# Side-chain replacements in a nanobody against a Ruminococcus nucleotidyltransferase domain protein

The target is a nucleotidyltransferase domain protein from Ruminococcus: MVTLEEMLNDETIQDIIKYAKQYDLDKVVLFGSRAKGIARKFSDYDLLIYGDEPSMLDYYLFLTDEYLSPYSFDVVIDGHYSKELKEEVDNTGVVIYEKVR

The starting nanobody, numbered sequentially along its chain: QVQLQESGGGLVQAGGSLRLSCAASGTTEPFLNGGWYRQAPGKERELVAGIYGDGSTKYADSVKGRFTISRDNAKNTVYLQMNSLKPEDTAVYYCAVVLDDDSGDGGLGRYWGQGTQVTVSS

The predicted pose of the binder on its target:
């Protein structure tokens, strides 16, 4: 499992969190190899994001169309995932951002 | 294979109207988001209008009140009604959509049209 210290030292994870706040998302969960701590140098960032649908889509559009990065992002939005994917996220995902109510 | 077919561009006099259409083929999924973007020579591409699955919309300040985005889910089509056109609206207009095109795997697909020229003469 990726540690909080490792996430704070990951420039890309810091940007993921920064923009999650900016786009007013409710929660971001990192999953896949980076969450498990087995990522290779150029492994994708696998994200499941939560929020109202326009906010989630605007965040996705920003990462896809505008954000400059050498890494690829696999962005999954709440309500649009398989049962198998959701089970993976529930078992191995790490909440990296959650809005305080 | 998802393909977007844009239509409705052309030459029009200032004050006139055009209606752009963008139809998706190669998918049965409705759009999660549809949008129109434009790029004038020497400028960066900008969002003109967007529409989301819940029907909510957003517009660039420069087109508010003149342009209307809409969608027809039965035809998998996004429209842009452009009224009160000005010479500064001259640009190549691009349709872009977001699909949930991996129906069990959760990945989103981002697709772009080839562009259609809109030219507004004074």
């Amino acid at each position: 499992m990726v540690t909080l210290e490792e996430m704070l030292n990951d420039e890309t994870i810091q940007d993921i969190i920064k923009y999650a706040k900016q786009y007013d998302l409710d929660k971001v969960v990192l999953f896949g190899s980076r969450a498990k701590g087995i990522a290779r140098k150029f492994s994708d960032y696998d994200l499941l994001i939560y929020g109202d649908e326009p906010s989630m889509l605007d965040y996705y559009l920003f990462l896809t169309d505008e954000y400059l990065s050498p890494y690829s992002f696999d962005v999954v939005i709440d309500g649009h995932y398989s049962k198998e994917l959701k089970e993976e996220v529930d078992n191995t995902g790490v909440v990296i951002y959650e809005k305080v109510r | 294979q998802v393909q977007l077919q844009e239509s409705g561009g052309g030459l029009v006099q200032a004050g006139g109207s055009l209606r752009l259409s963008c139809a998706a083929s190669g998918t049965t999924e409705p759009f999660l988001n549809g949008g129109w973007y434009r790029q004038a020579p020497g400028k960066e591409r900008e969002l003109v209008a967007g529409i989301y699955g819940d029907g909510s919309t957003k517009y660039a300040d420069s087109v508010k009140g003149r342009f209307t985005i809409s969608r027809d889910n039965a035809k998998n089509t996004v429209y842009l009604q452009m009224n009160s056109l000005k010479p500064e609206d001259t640009a190549v207009y691009y349709c872009a959509v977001v699909l949930d095109d991996d129906s069990g795997d959760g990945g989103l697909g981002r697709y772009w049209g080839q562009g259609t020229q809109v030219t507004v003469s004074s």

All structures and binding outcomes here are predicted, not measured.

## Phe for Gly109

What does phenylalanine in place of Gly109 do in the binder's CDR3 loop? It is predicted to impair binding severely. The glycine only grazes target Tyr60, and the new design has no reliable pose, perhaps because a ring does not fit there.

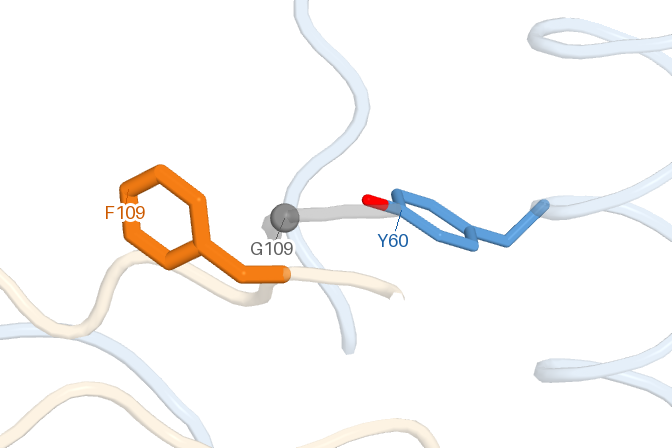
Phenylalanine in place of Gly109 near target Tyr60, with the old side chain gray, the new one orange and the target blue. Only one of the repeated predictions is pictured each time, with dashes for its possible hydrogen bonds; the discussion ignores those that don't recur across predictions.

## Arg for Gly53, Asn for Asp54, Ala for Asp100 and Asp102

How does the binder fare with arginine in place of Gly53 and asparagine in place of Asp54 in CDR2, plus alanine in place of both Asp100 and Asp102 in CDR3? Computed binding goes up, making this the best design so far.

Gly53 had no stable contact, whereas Arg53 forms a salt bridge with target Glu53 and a hydrogen bond to target His80. Ala100 loses the aspartate's hydrogen bond to His80 but still rests against it, and binder Leu108 gains contact with target Val75. Position 54 still skims target Pro54, and position 102 stays unengaged. Shedding three negative charges may suit this acidic surface, but no single replacement can take the credit.

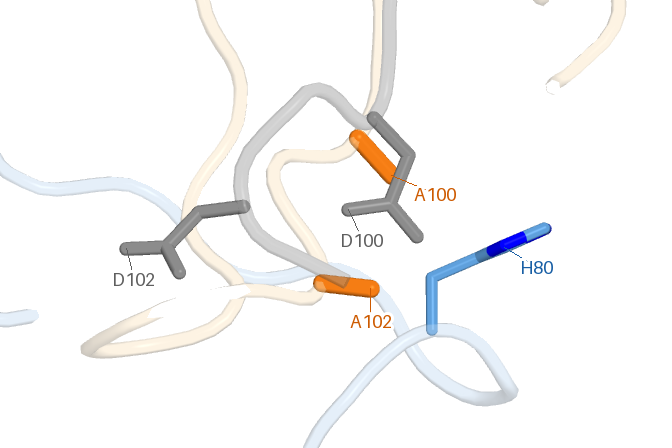
Alanine in place of Asp100 and Asp102, with target His80.

## Phe for Tyr52, Asn for Leu108

What about phenylalanine in place of Tyr52 in CDR2, with asparagine in place of Leu108 in CDR3? The design is expected to be a much weaker binder and has no dependable pose. Tyr52 lay against target Pro54, Leu57 and Asp58, making a hydrogen bond to Asp58 that phenylalanine's ring cannot supply. Leu108 nestled among target Tyr60, Val75 and Ile77, a greasy patch ill suited to asparagine. Either change could be responsible.

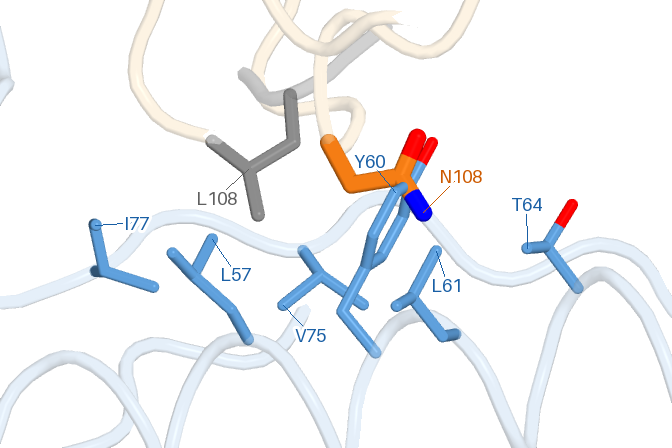
Asparagine in place of Leu108, overlaid on the earlier pose near target Tyr60, Val75 and Ile77.

## Ile for Gly107

Does isoleucine in place of Gly107 suit CDR3? Computed binding goes down sharply. The glycine brushes the target strand at Asp74, Val75 and Val76, and with isoleucine no convincing complex emerges. This loop may struggle to accommodate the branched side chain.

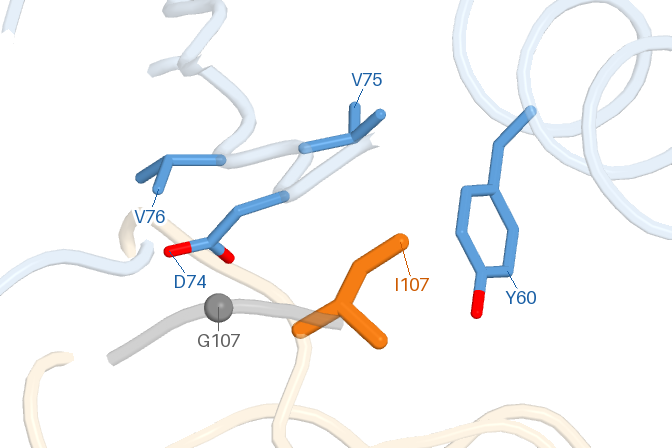
Isoleucine in place of Gly107, overlaid on the earlier pose beside target Asp74, Val75 and Val76.

## Leu for Asn33

What follows from leucine in place of Asn33 in CDR1? It is predicted to improve binding, and this becomes the best design so far. Asparagine hardly reached target Leu57 and Leu61, while leucine packs against both. Matching these nonpolar helix residues apparently outweighs binder Arg110's lost packing on target Tyr60 and Thr64.

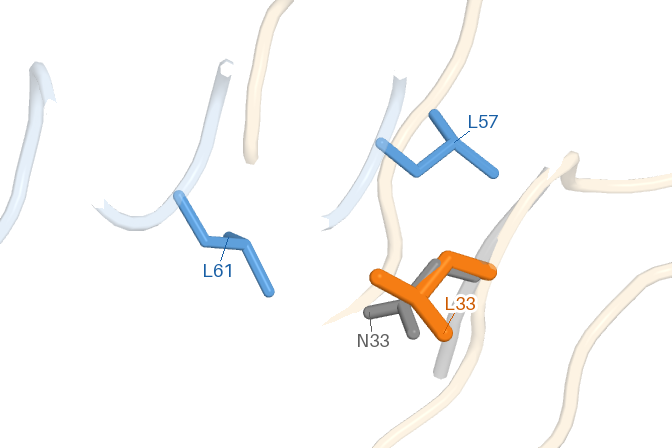
Leucine in place of Asn33, with target Leu57 and Leu61.

## Ile for Gly107, alongside Leu33

With Leu33 present, how does isoleucine in place of Gly107 fare? Again the design is predicted to bind far more weakly. The glycine's light touch on target Val75 and Val76 gives way to an uncertain pose, so the CDR1 change offers no rescue.

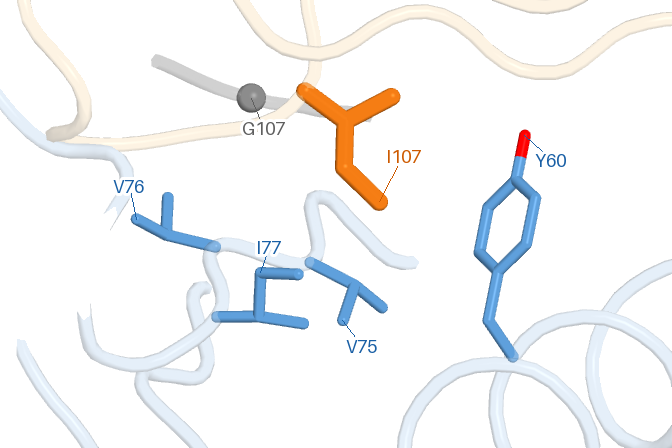
Isoleucine in place of Gly107, overlaid on the earlier pose beside target Val75 and Val76.

## Leu for Arg53, Glu for Ala102

What happens with leucine in place of Arg53 and glutamate in place of Ala102? The pair is predicted to be harmful. Leucine loses the salt bridge to target Glu53 and the hydrogen bond to His80, and position 102 still makes no lasting contact. Binder Leu108 and Arg110 gain contacts with target Tyr60, which do not compensate. Losing arginine is the likelier cause, though the added negative charge may contribute.

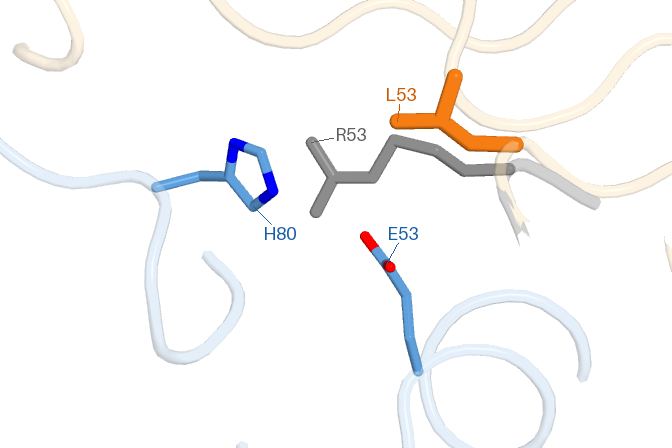
Leucine in place of Arg53, with target Glu53 and His80.

## Met for Leu108

How does methionine in place of Leu108 compare? It is predicted to weaken binding greatly. Yet methionine keeps the packing on target Tyr60, Val75 and Ile77 and the backbone hydrogen bond with Val75, and even reaches Leu57. The contacts do not explain the loss.

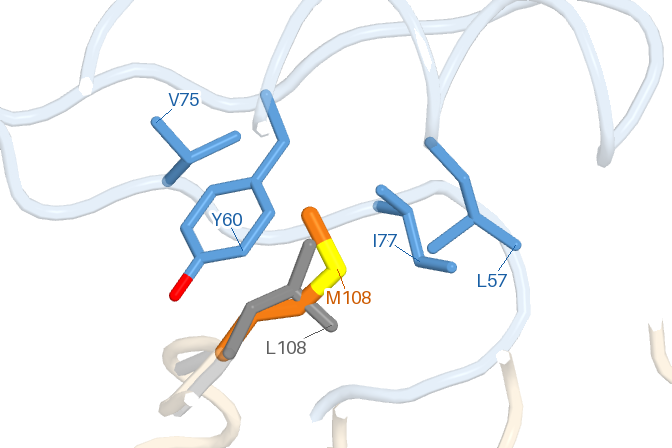
Methionine in place of Leu108 among target Leu57, Tyr60, Val75 and Ile77.

## Leu for Thr28, Gly for Pro30, Ser for Ala100, Ile for Gly107

What comes of leucine in place of Thr28, glycine in place of Pro30, serine in place of Ala100 and isoleucine in place of Gly107? Computed binding falls steeply, and no trustworthy pose remains. The two CDR1 positions had no stable target contact, while Ala100 leaned on target His80. Ile107 alone has already produced such a drop, so little can be learned about the others.

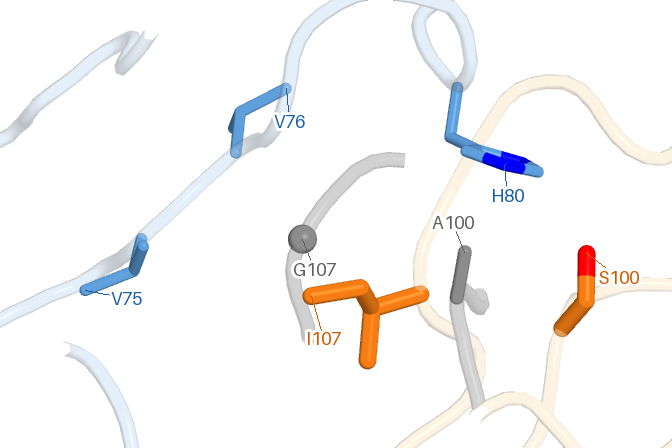
Isoleucine in place of Gly107 and serine in place of Ala100, overlaid on the earlier pose near target Val75, Val76 and His80.

## Trp for Tyr52

What is the effect of tryptophan in place of Tyr52? The design is expected to be a far weaker binder, with no settled pose. Tryptophan is bulkier and lacks the hydroxyl, so it probably cannot copy tyrosine's fit against target Pro54 and Leu57 or its hydrogen bond to Asp58.

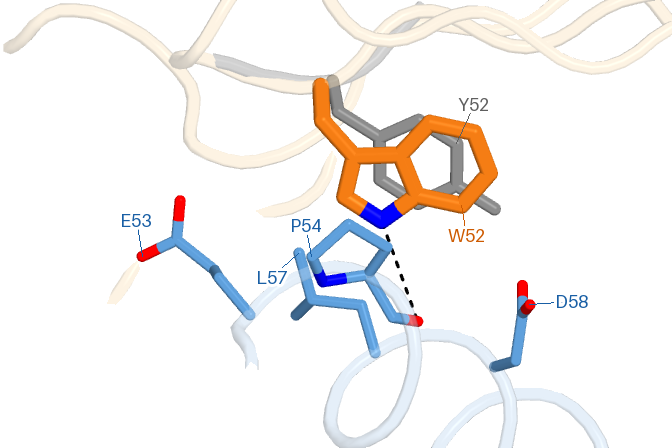
Tryptophan in place of Tyr52, with target Pro54, Leu57 and Asp58.

## Lys for Leu33, His for Tyr52, Phe for Leu108, Lys for Arg110

How do lysine in place of Leu33, histidine in place of Tyr52, phenylalanine in place of Leu108 and lysine in place of Arg110 act together? They are predicted to be very harmful, leaving no credible pose. All four alter contact residues: Lys33 brings charge to a nonpolar patch, and Arg110 had formed a salt bridge with target Asp65. The blame cannot be divided.

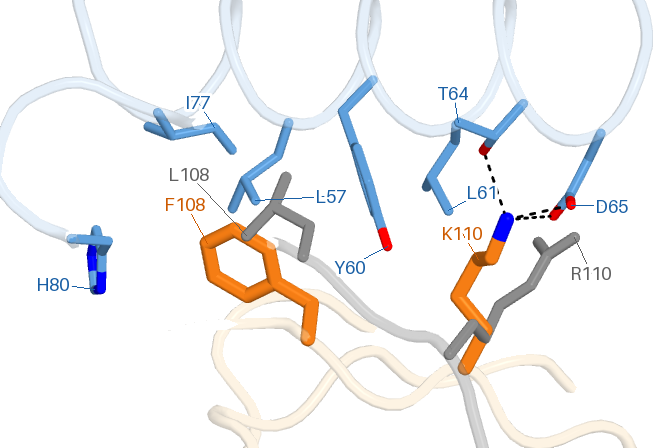
Phenylalanine in place of Leu108 and lysine in place of Arg110, near target Tyr60, Leu61, Asp65 and Ile77.

## Ala for Ser56

Does alanine in place of Ser56 in CDR2 matter? It is predicted to be harmless, with binding about unchanged. Neither side chain holds a contact with the target, and the best design so far keeps its serine.

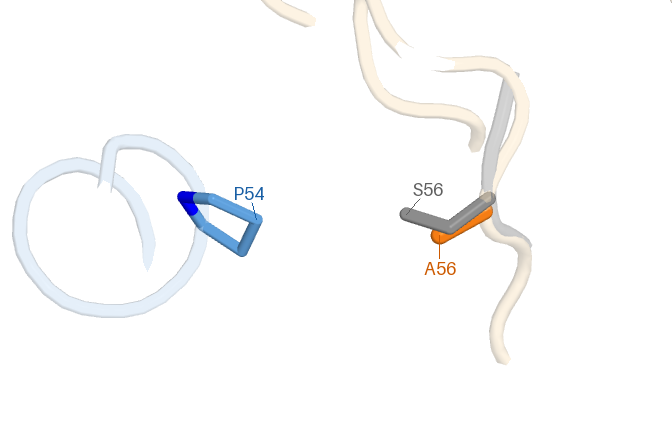
Alanine in place of Ser56, with target Pro54.

## Gln for Lys58, Trp for Gly109

What about glutamine in place of Lys58 in CDR2, with tryptophan in place of Gly109? Computed binding drops a long way. Neutral glutamine gives up the salt bridge to target Asp58, while tryptophan, like glycine, only skims target Tyr60. The lost charge pair and the added bulk are both plausible causes.

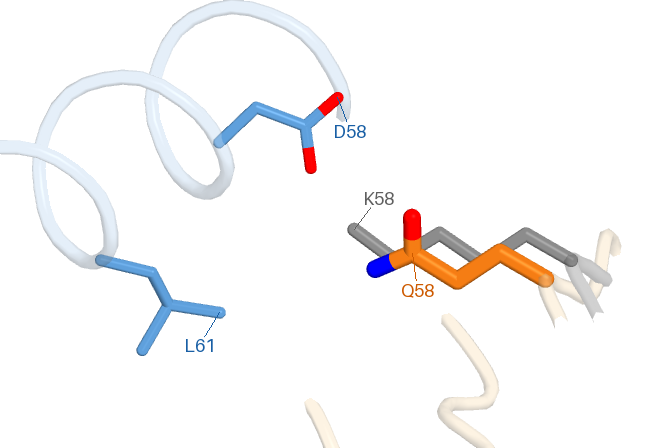
Glutamine in place of Lys58, with target Asp58 and Leu61.

## Gln for Tyr52, Tyr for Arg53, Glu for Gly104, Asn for Gly106

What results from glutamine in place of Tyr52, tyrosine in place of Arg53, glutamate in place of Gly104 and asparagine in place of Gly106? The design is predicted to bind much more weakly and cannot be reliably placed. It discards the CDR2 side chains that engaged target Asp58 and Glu53. Replacing the glycines, which lightly touched the target around Val76 and His80 to Ser82, may also constrain CDR3.

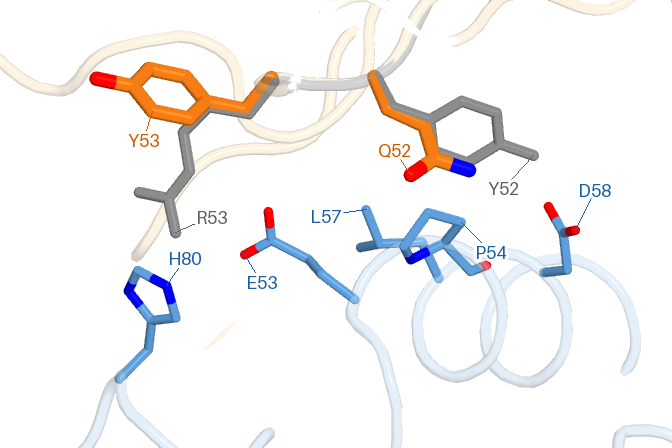
Glutamine in place of Tyr52 and tyrosine in place of Arg53, overlaid on the earlier pose near target Glu53, Asp58 and His80.

## Asn for Leu33, Trp for Tyr52, His for Arg53, Leu for Asp105

How does the binder respond to asparagine in place of Leu33, tryptophan in place of Tyr52, histidine in place of Arg53 and leucine in place of Asp105? The set is predicted to impair binding heavily. Asn33 only brushes target Leu61, Trp52 keeps just Leu57, and His53 scarcely reaches Glu53. Binder Lys58 also loses its salt bridge. Leu105 packs on target Leu85 and makes a backbone hydrogen bond with Ser82, where aspartate only grazed them, but this seems too little to offset the losses.

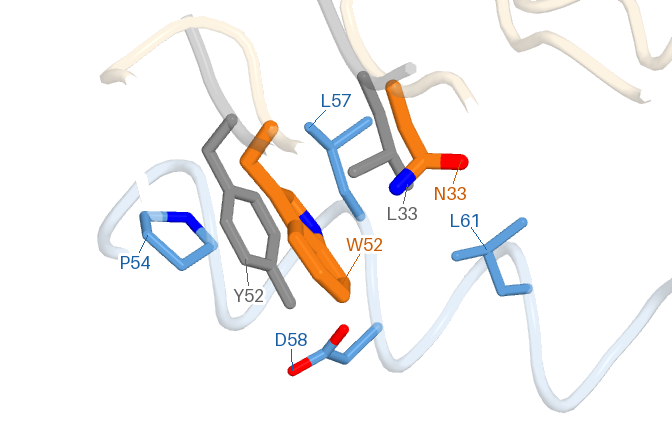
Tryptophan in place of Tyr52 and asparagine in place of Leu33, with target Pro54, Leu57, Asp58 and Leu61.

## Tyr for Leu32, Leu for Gly107

What do tyrosine in place of Leu32 in CDR1 and leucine in place of Gly107 bring? The design is expected to be a much weaker binder. Tyr32 keeps target Leu57, adds Ile77 and His80, and hydrogen bonds to His80. Leu107 presses on target Asp74 and Val75, and binder Arg110 gains a hydrogen bond to target Thr64. However, binder Arg53 and Ala100 both lose their hold on His80, suggesting that the new contacts displace useful ones.

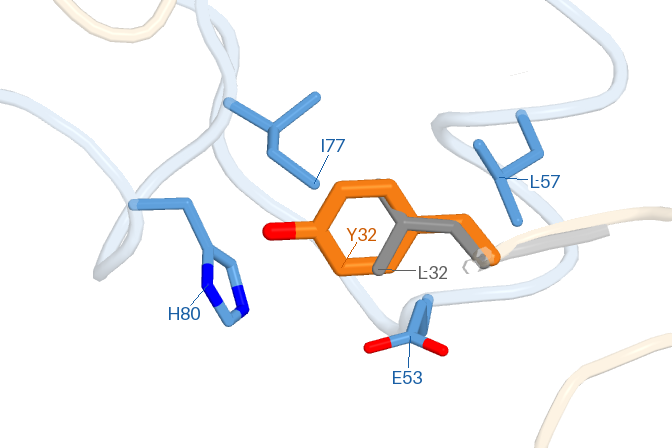
Tyrosine in place of Leu32, with target Leu57, Ile77 and His80.

## His for Tyr52, Phe for Gly106, Val for Leu108, Tyr for Arg110

What happens with histidine in place of Tyr52, phenylalanine in place of Gly106, valine in place of Leu108 and tyrosine in place of Arg110? Computed binding plunges, and the pose is unresolved. Valine has less reach than leucine, tyrosine cannot form a salt bridge with target Asp65, and Tyr52's hydroxyl is gone. Any of these, or the ring at 106, could contribute.

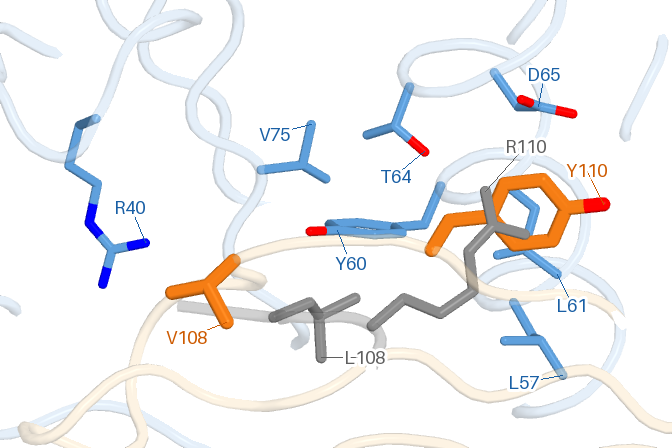
Tyrosine in place of Arg110 and valine in place of Leu108, near target Tyr60, Leu61, Asp65 and Val75.

## Ile for Gly107, Thr for Gly109

How does isoleucine in place of Gly107 fare together with threonine in place of Gly109? The design is predicted to bind more tightly, and both replacements are kept. Where glycine brushed target Val75 and Val76, Ile107 packs against Asp74, while Thr109 still only grazes Tyr60.

Ile107 alone was predicted to be very harmful in the same background, so threonine changes its effect. The contacts do not show how, though it may favor a loop shape that accommodates isoleucine. Thr109 is never tried alone.

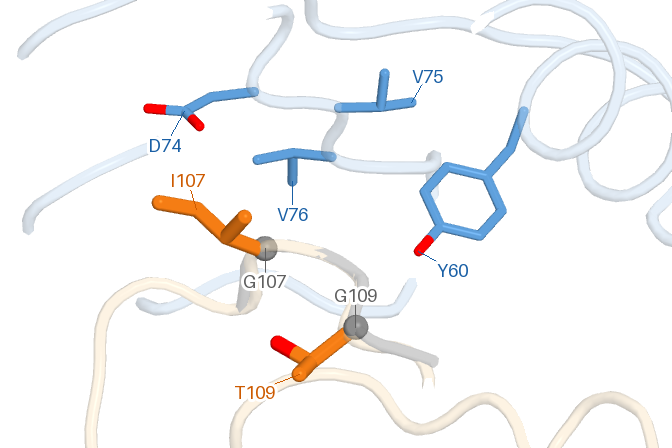
Isoleucine in place of Gly107 and threonine in place of Gly109, with target Tyr60, Asp74, Val75 and Val76.

## The resulting design and what the target wants

That last design is the best overall, with a confidently modelled interface and far stronger predicted binding than the start. It carries Leu33, Arg53, Asn54, Ala100, Ala102, Ile107 and Thr109: QVQLQESGGGLVQAGGSLRLSCAASGTTEPFLLGGWYRQAPGKERELVAGIYRNGSTKYADSVKGRFTISRDNAKNTVYLQMNSLKPEDTAVYYCAVVLADASGDGILTRYWGQGTQVTVSS

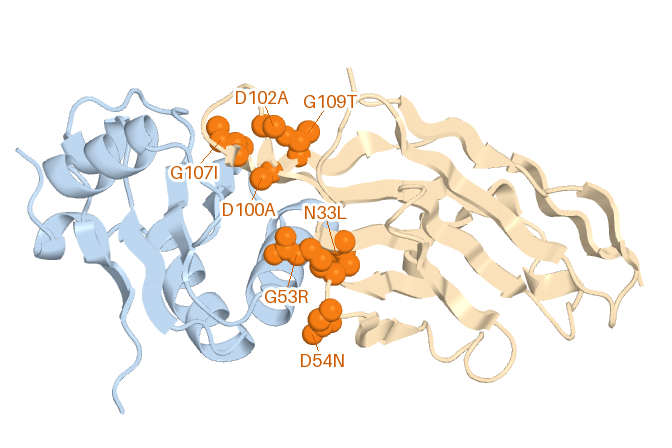
The final complex, with the target pale blue, the binder pale orange and side chains that differ from the start as orange spheres.

The predictions favor a nonpolar center. Binder Leu32 and Leu33 cover target Leu57, with Leu33 also reaching Leu61. Binder Val98 and Leu108 meet target Tyr60, and Leu108 also packs on Val75 and Ile77 while pairing its backbone with Val75.

Around that center, they favor partners for the target's acids: binder Arg53 for Glu53, Tyr52 and Lys58 for Asp58, and Arg110 for Asp65. Target His80 is held by binder Leu32, Arg53 and Ala100, and binder Asp105 now contacts target Ser82 and Leu85.

The predictions argue against replacing binder Tyr52 or Leu108, even with similar residues, and against polar side chains at 33, removing those positive charges, or large rings at 109. They favor Ile107 only in the company of Thr109.